# Shaping a minibinder for a PTS EIIB domain

The target is a PTS EIIB type-3 domain-containing protein from Eubacteriales: MKIYLFCSGGFSTSLLANKMSEAYKDKGRSDVTVEAMDFGSLDSVIEEADVIVLAPQIAWAKEQVEEDYPGKKVYLLTIQEFGSMDGNMIVEKIEKGE

The starting design is a 66-residue minibinder: SDEDLERMFLEMLRGFSEEEQEKGLELFREIERNVGKNVDDPEERAETMYEYMQVIVDMLREEERN

Structure prediction before any mutation:
């Protein structure tokens, strides 16, 4: 399962992606990858992406991504979720979304 | 330093209402605590906080437009 965390760039997004990866490993899910990417790179990875996670600074993109790629799972994080640096909480949100 | 970051953030909140400034400062302090627990290097902590400061400001600007 491939998860892409998108933002406008920066260190904080990579840190959260690493926390999410650690949370999946702790659950025994080494098959799950989490990568931080700039939103401009979405088209290059969208076909292989199973889950799209959007940082709050690009909240405007949620409707566009859902319209352009209607079969993809899209999650928009709140500032509280993004700033918590709680990889386990984000992973639980994704797993419950089905 | 920590005081310098908060001072800079308050300057970025200039022009927002008193309620919005209070909301922004609460988020800043909560995030600063989380960053302090997860990032050991002071310079990396400051860089991370700069990013969050911009996210908070952008969020407040979107709310103001409503």

The site on the target includes a helical stretch from Ile79 to Ser84, followed by Met85 and Asp86 in a loop. Another helix supplies Phe11, Ser12, Leu15 and Lys19, while Gly10, Pro56 and Gln57 lie in loops. The binder meets this surface with its second and third helices.

All structures and binding changes here come from computer prediction, not from lab measurement. Each mutant is built on and compared with the working design, the best one so far. Mutated residues always belong to the binder, and the residues they touch belong to the target.

## 1. What do mutations across both contact helices do?

The first mutant has valine in place of Ile31, glutamine in place of Asn38, leucine in place of Glu51 and alanine in place of Val55. On helix 2, Ile31 rests against Ile79 and Gly83, while Asn38 touches Met85 and hydrogen-bonds to Lys19. On helix 3, Glu51 bonds to the backbone of Phe11 and Ser12 and to the Ser12 side chain, and Val55 meets Pro56, Gln57 and Ile79.

The mutant is predicted to bind worse, and no reliable complex emerges. Leucine cannot make glutamate's side-chain hydrogen bonds, a plausible cost, but any of the mutations could contribute.

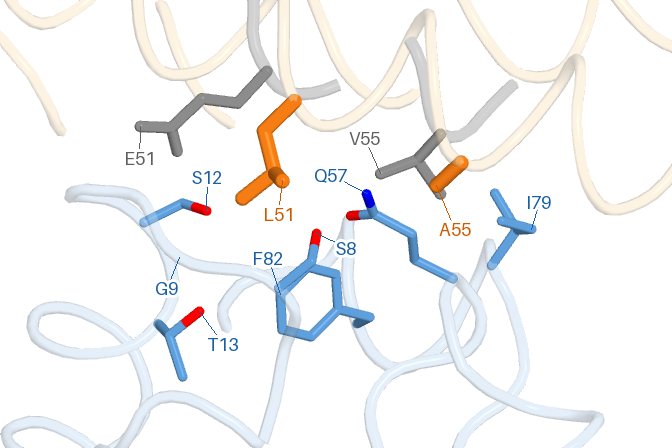
Leucine at 51 and alanine at 55 near the target's Ser12, Gln57 and Ile79, with old side chains gray, new ones orange and target residues blue. Dashes in these pictures mark polar contacts in a single prediction; the text counts only contacts that most of the models share.

## 2. Is there room for bulkier side chains?

Here phenylalanine goes in place of Ile31, methionine in place of Asn34, arginine in place of Glu44 and isoleucine in place of Thr48. Ile31 lies against Ile79 and Gly83, and Asn34 bonds to the Gly83 backbone and touches Ser84. On helix 3, Glu44 grazes Phe11, and Thr48 grazes Phe11, Ser12 and Met85.

Predicted binding is weaker, and the binder's placement is uncertain. Crowding near Gly83 is one possibility.

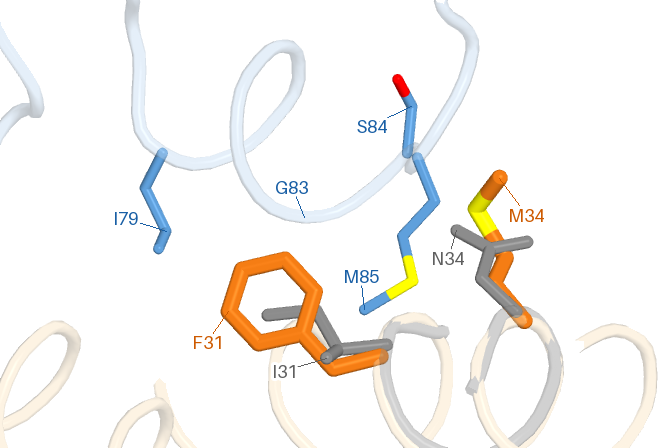
Phenylalanine at 31 and methionine at 34, laid onto the earlier pose, beside the target's Ile79, Gly83 and Ser84.

## 3. Does the hydroxyl at 48 matter?

This mutant has valine in place of Thr48, which lightly brushes Phe11, Ser12 and Met85. Predicted binding is essentially unchanged, so threonine stays. Valine, similar in shape but nonpolar, sits more firmly against Phe11 and Ser12, apparently too small a difference to matter.

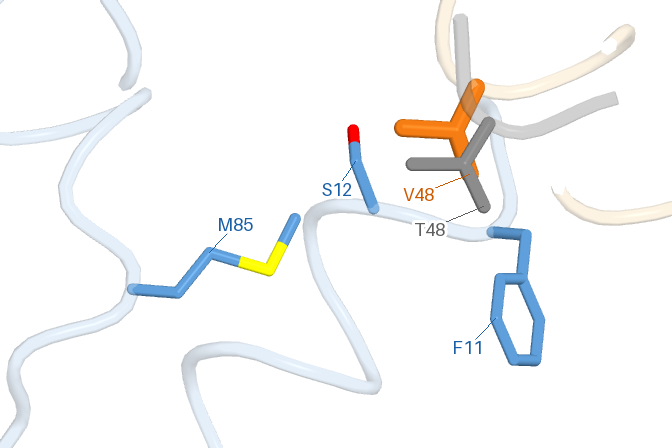
Valine at 48 with the target's Phe11, Ser12 and Met85.

## 4. How does a polar residue fare at 31?

Asparagine goes in place of Ile31, which contacts Ile79 and Gly83, and valine in place of Ala46, a helix 3 residue with no lasting target contact.

The pair is predicted to bind better and becomes the working design. Asn31 gives up Ile79, keeps Gly83 and bonds to the Ser84 backbone. The binder's Asn34 loses its bond to Gly83, and its Asn38 shifts, bonding to Lys19 through its own backbone instead of its side chain, bonding to the Ser84 backbone and touching Asp86. A less bulky residue at 31 may let helix 2 settle differently, although Val46 could help indirectly.

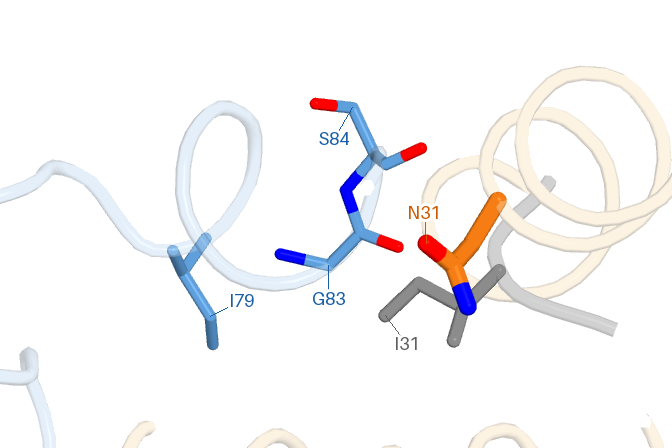
Asparagine at 31 beside the target's Ile79, Gly83 and Ser84.

## 5. What happens when the acidic residues change?

The mutations are arginine in place of Glu30, leucine in place of Val35, aspartate in place of Glu44 and leucine in place of Glu51. On helix 2, Glu30 skims Gln80, and Val35 skims Gly83 and Ser84. Glu44 now lies against Phe11 and Leu15, while Glu51 touches Gly10 and bonds to Phe11 and Ser12.

Predicted binding is far weaker, with no dependable docking position. Leu51 is again a suspect, since backbone NH groups at the start of a helix, as at Phe11 and Ser12, suit a carboxylate partner.

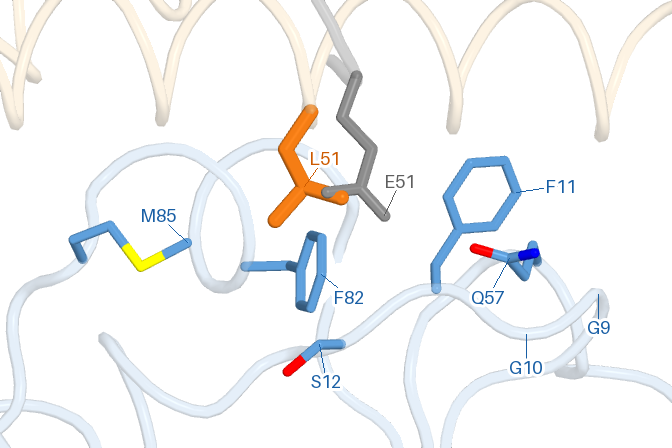
Leucine at 51 facing the target's Gly10, Phe11 and Ser12.

## 6. Does position 52 need its ring?

This mutant puts methionine in place of Tyr52, a helix 3 residue lying against Ile79 and Gly83. It is predicted to bind about as well and is not kept. Methionine holds both contacts and adds Phe82, suggesting that nonpolar bulk can serve here without a ring.

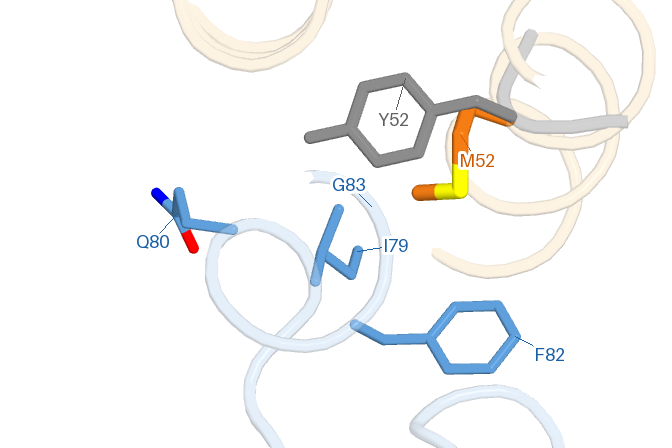
Methionine at 52 among the target's Ile79, Phe82 and Gly83.

## 7. What does a hydroxyl do at 35?

The only mutation is threonine in place of Val35, which just reaches Gly83 and Ser84. The mutant is predicted to bind worse, and its position on the target is unresolved. Such light contacts hardly explain this. Perhaps valine's nonpolar surface supports the binder's own fold.

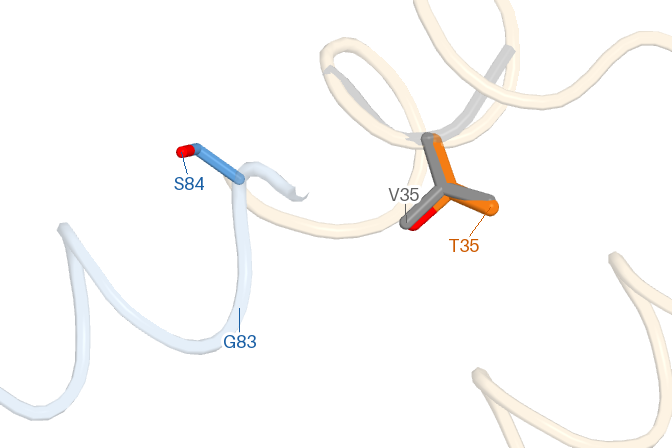
Threonine at 35 near the target's Gly83 and Ser84.

## 8. What comes of reshaping the face of helix 3?

This mutant has glutamine in place of Asn34, valine in place of Thr48, isoleucine in place of Tyr52 and leucine in place of Val55. Asn34 touches Ser84, Thr48 touches Met85, Tyr52 meets Ile79 and Gly83, and Val55 meets Gln57 and Ile79.

Predicted binding is stronger, and all four mutations enter the working design. Gln34 keeps Ser84, Val48 adds Phe11, Ile52 retains only Gly83, and Leu55 extends to Pro56 and Phe82. Fuller coverage of the target's nonpolar patches is a likely reason, though no single mutation can take the credit.

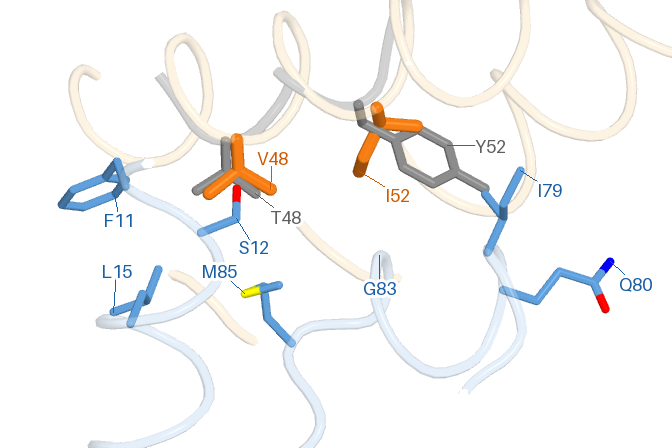
Valine at 48 and isoleucine at 52 with the target's Phe11, Ile79, Gly83 and Met85.

## 9. What about replacing a helical glycine?

Arginine goes in place of Gly36, a helix 2 residue with no persistent target contact. Predicted binding holds level, so glycine stays. Arginine finds no steady partner on the target either.

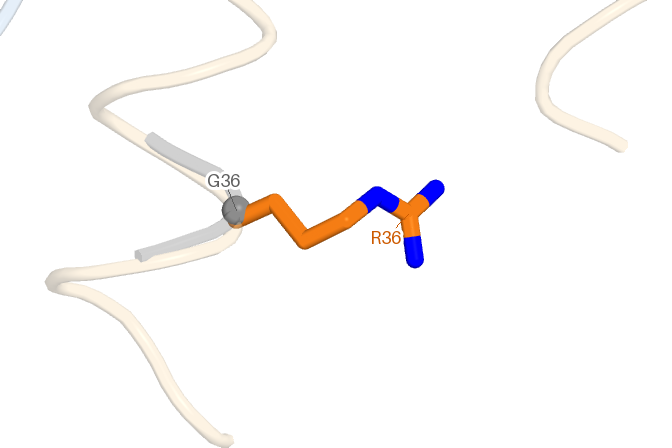
Arginine at 36, with no target residue close enough to draw.

## 10. How do rings fare at 38 and 55?

Here we have histidine in place of Asn38, lysine in place of Glu44, phenylalanine in place of Leu55 and valine in place of Ile56. Asn38 bonds to Lys19 and Ser84 and touches Met85 and Asp86, and Glu44 rests on Phe11. Leu55 sits among Pro56, Gln57, Ile79 and Phe82, while the binder's Ile56 grazes Ile79.

This mutant is predicted to bind much worse and has no trustworthy pose. Rigid rings may be too large for either well-connected position, though the other mutations could share the blame.

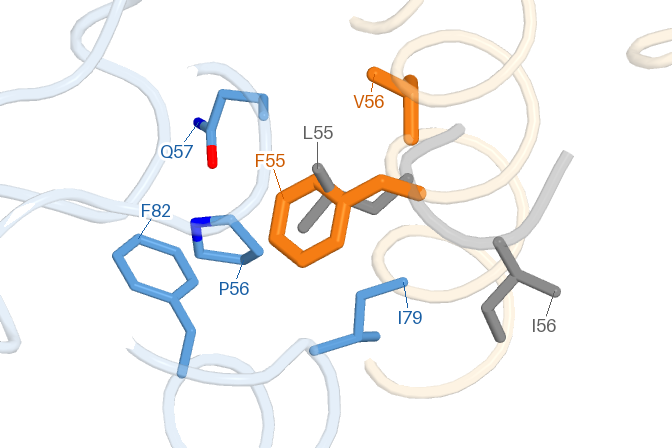
Phenylalanine at 55 and valine at 56 near the target's Pro56, Gln57, Ile79 and Phe82.

## 11. Does position 31 need its amide?

This mutant has valine in place of Asn31, which by now touches only Gly83. It is predicted to bind better and takes over as the working design.

Val31 keeps that contact, and the binder's Ile52 gains one with Phe82. Glycine has no side chain, so a compact nonpolar residue may nestle well against it. Valine here was also part of the first mutant, a reminder that a group's outcome does not judge each member.

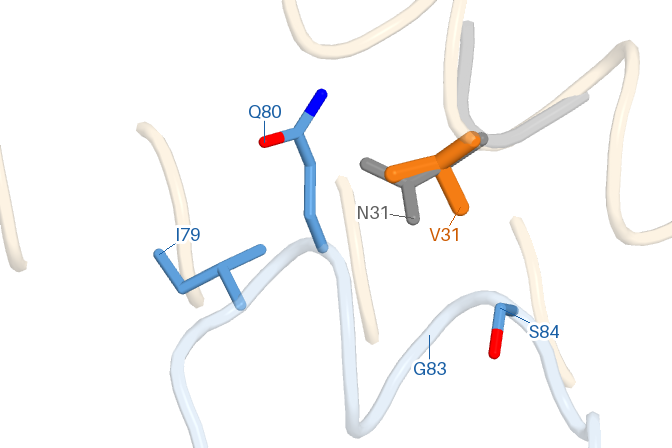
Valine at 31 beside the target's Gly83 and Ser84.

## 12. Can an amide stand in for the acid at 51?

Glutamine in place of Glu51 comes with alanine in place of Leu27, aspartate in place of Glu30 and lysine in place of Glu44. Glu51 touches Gly10 and bonds to Phe11 and Ser12. On helix 2, Leu27 covers Ile79 and Gln80 and Glu30 meets Gln80, while Glu44 on helix 3 meets Phe11.

Predicted binding is far weaker. Gln51 keeps the bond to the Ser12 side chain but loses the backbone bonds. Ala27 and Asp30 only graze Gln80, though Lys44 still reaches Phe11. The binder's Val39, Val48 and Ile52 lose Leu15, Phe11 and Phe82, respectively. Losing both the carboxylate and Leu27's bulk probably loosens the whole interface.

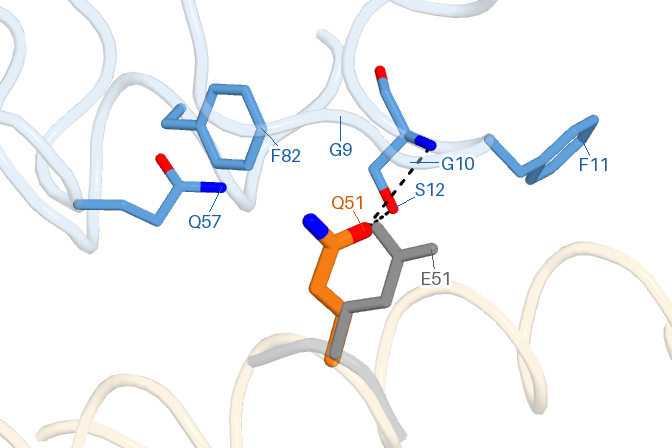
Glutamine at 51 facing the target's Gly10, Phe11 and Ser12.

## 13. What does a mutation away from the interface do?

Leucine goes in place of Glu20, a helix 2 residue without regular target contact. Predicted binding is stronger, and the working design adopts it. Leu20 has no steady contact either, so the interface does not explain the gain.

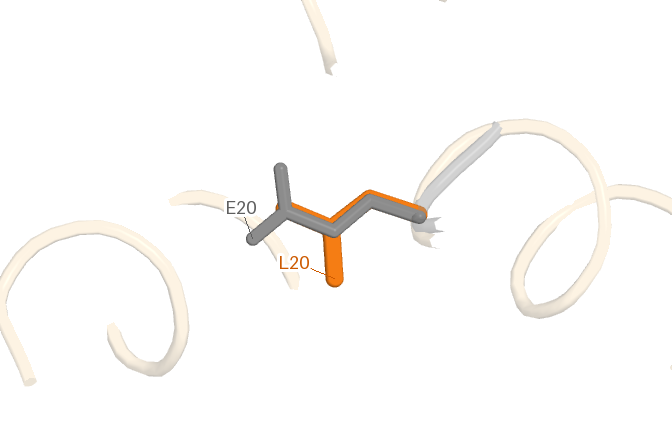
Leucine at 20, with no target residue near enough to show.

## 14. How does a charge fare at 59?

This mutant has arginine in place of Met59, which lies on Ile79 from helix 3. Predicted binding is much the same, and methionine remains. Arginine also contacts Ile79, plausibly through the nonpolar stem of its side chain.

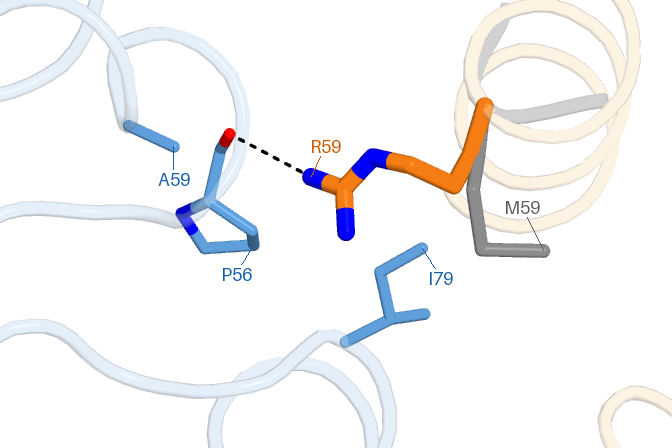
Arginine at 59 near the target's Pro56, Ala59 and Ile79.

## 15. What if the nonpolar bulk is redistributed?

The mutations are asparagine in place of Val35, isoleucine in place of Val48, and valine in place of both Ile52 and Leu55. Val35 brushes Gly83 and Ser84, Val48 meets Phe11 and Met85, Ile52 meets Phe82 and Gly83, and Leu55 meets Gln57, Ile79 and Phe82.

The mutant is predicted to bind worse. Asn35 bonds to the Gly83 backbone and Ile48 trades Phe11 for Gly83, but neither new valine reaches Phe82. Other contacts shift both ways, with the binder's Glu51 losing Gly10. Uncovering Phe82 and Phe11 may outweigh the new hydrogen bond.

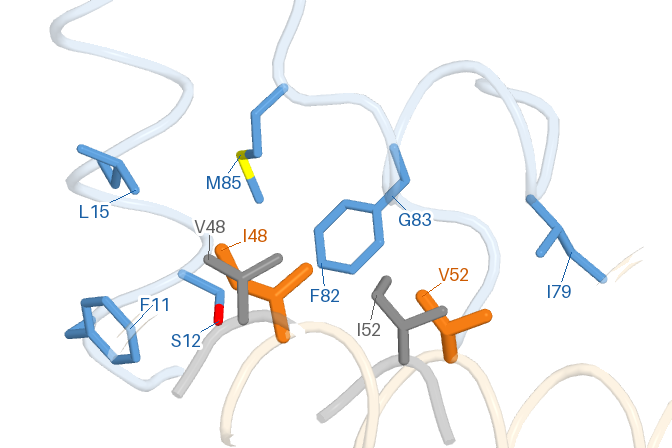
Isoleucine at 48 and valine at 52 with the target's Phe11, Phe82, Gly83 and Met85.

## 16. How much does shape matter at 51 and 52?

Asparagine goes in place of Glu51, the partner of Gly10, Phe11 and Ser12, and leucine in place of Ile52, which rests on Phe82 and Gly83.

Predicted binding is much weaker. Asn51 touches and bonds to Ser12 but misses the backbone, and Leu52 merely skims Ile79, although the binder's Val35 moves closer to Ser84. The shorter, neutral asparagine seems a poor substitute for glutamate, and leucine's different branching may add to the loss.

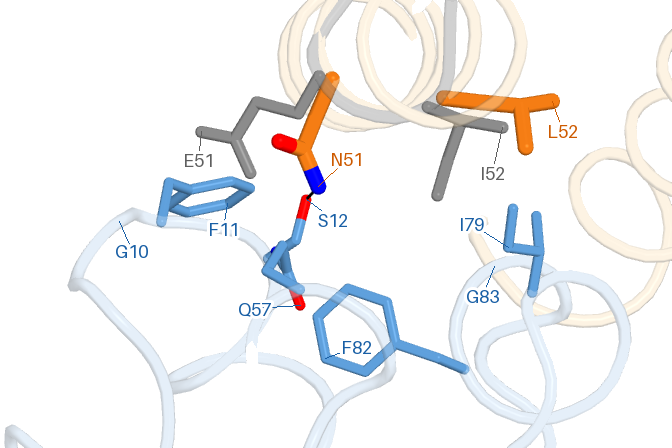
Asparagine at 51 and leucine at 52 near the target's Ser12, Ile79 and Phe82.

## 17. How does a polar residue fare at 52?

This mutant has alanine in place of Glu30, aspartate in place of Glu47, asparagine in place of Ile52 and methionine in place of Leu55. Glu30 touches Gln80, Glu47 on helix 3 touches Phe11, Ile52 meets Phe82 and Gly83, and Leu55 meets Gln57, Ile79 and Phe82.

It is predicted to bind worse. Asp47 and Met55 preserve the old contacts, but Ala30 hardly reaches Gln80, and Asn52 bonds to the Gly83 backbone while giving up Phe82. The binder's Val31 and Val35 gain Gln80 and Ser84, respectively. The lost nonpolar contact at 52 may be part of the cost.

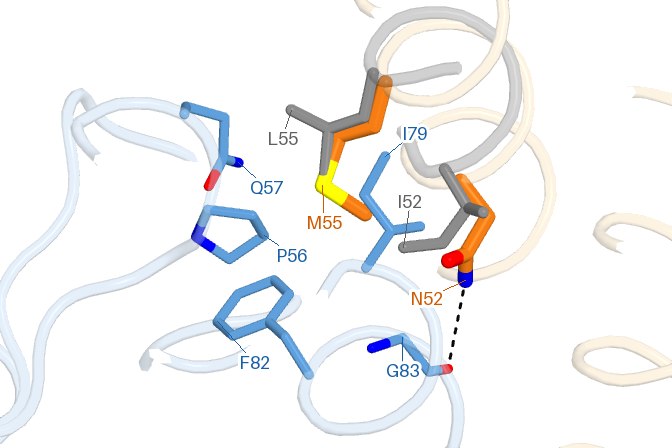
Methionine at 55 and asparagine at 52 with the target's Gln57, Ile79, Phe82 and Gly83.

## What does this target want from a binder?

The best design is mutant 13, which carries Leu20, Val31, Gln34, Val46, Val48, Ile52 and Leu55. It is predicted to bind far better than the start, with a confidently modelled interface.

Its sequence is: SDEDLERMFLEMLRGFSEELQEKGLELFREVERQVGKNVDDPEERVEVMYEIMQLIVDMLREEERN

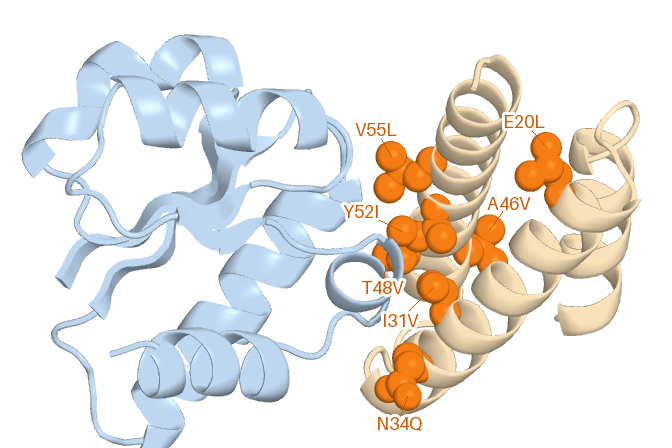
The final complex, with the target pale blue, the binder pale orange and side chains that differ from the start as orange spheres.

The predictions favor keeping glutamate at binder position 51, bonded to the target's Ser12 side chain and the backbone of Phe11 and Ser12. Every mutant that replaces it has weaker predicted binding, although none changes it alone.

Around that anchor, they favor moderately sized nonpolar side chains on the binder: Val48 against Phe11 and Met85, Ile52 against Phe82 and Gly83, Leu55 against Gln57, Ile79 and Phe82, and Leu27 against Ile79 and Gln80. Compact Val31 suits the target's Gly83, and the binder's polar Asn38 links to Lys19 and Ser84. Arginine is tolerated at 36 and 59, and leucine is favored at 20 for reasons that remain unclear.

The clearest thing to avoid is threonine at binder position 35. With less certainty, because the mutations come in groups, the predictions also disfavor rings at 31, 38 and 55, shorter side chains at 27, 30 and 55, and trading contact with the target's Phe82 for a hydrogen bond to its Gly83.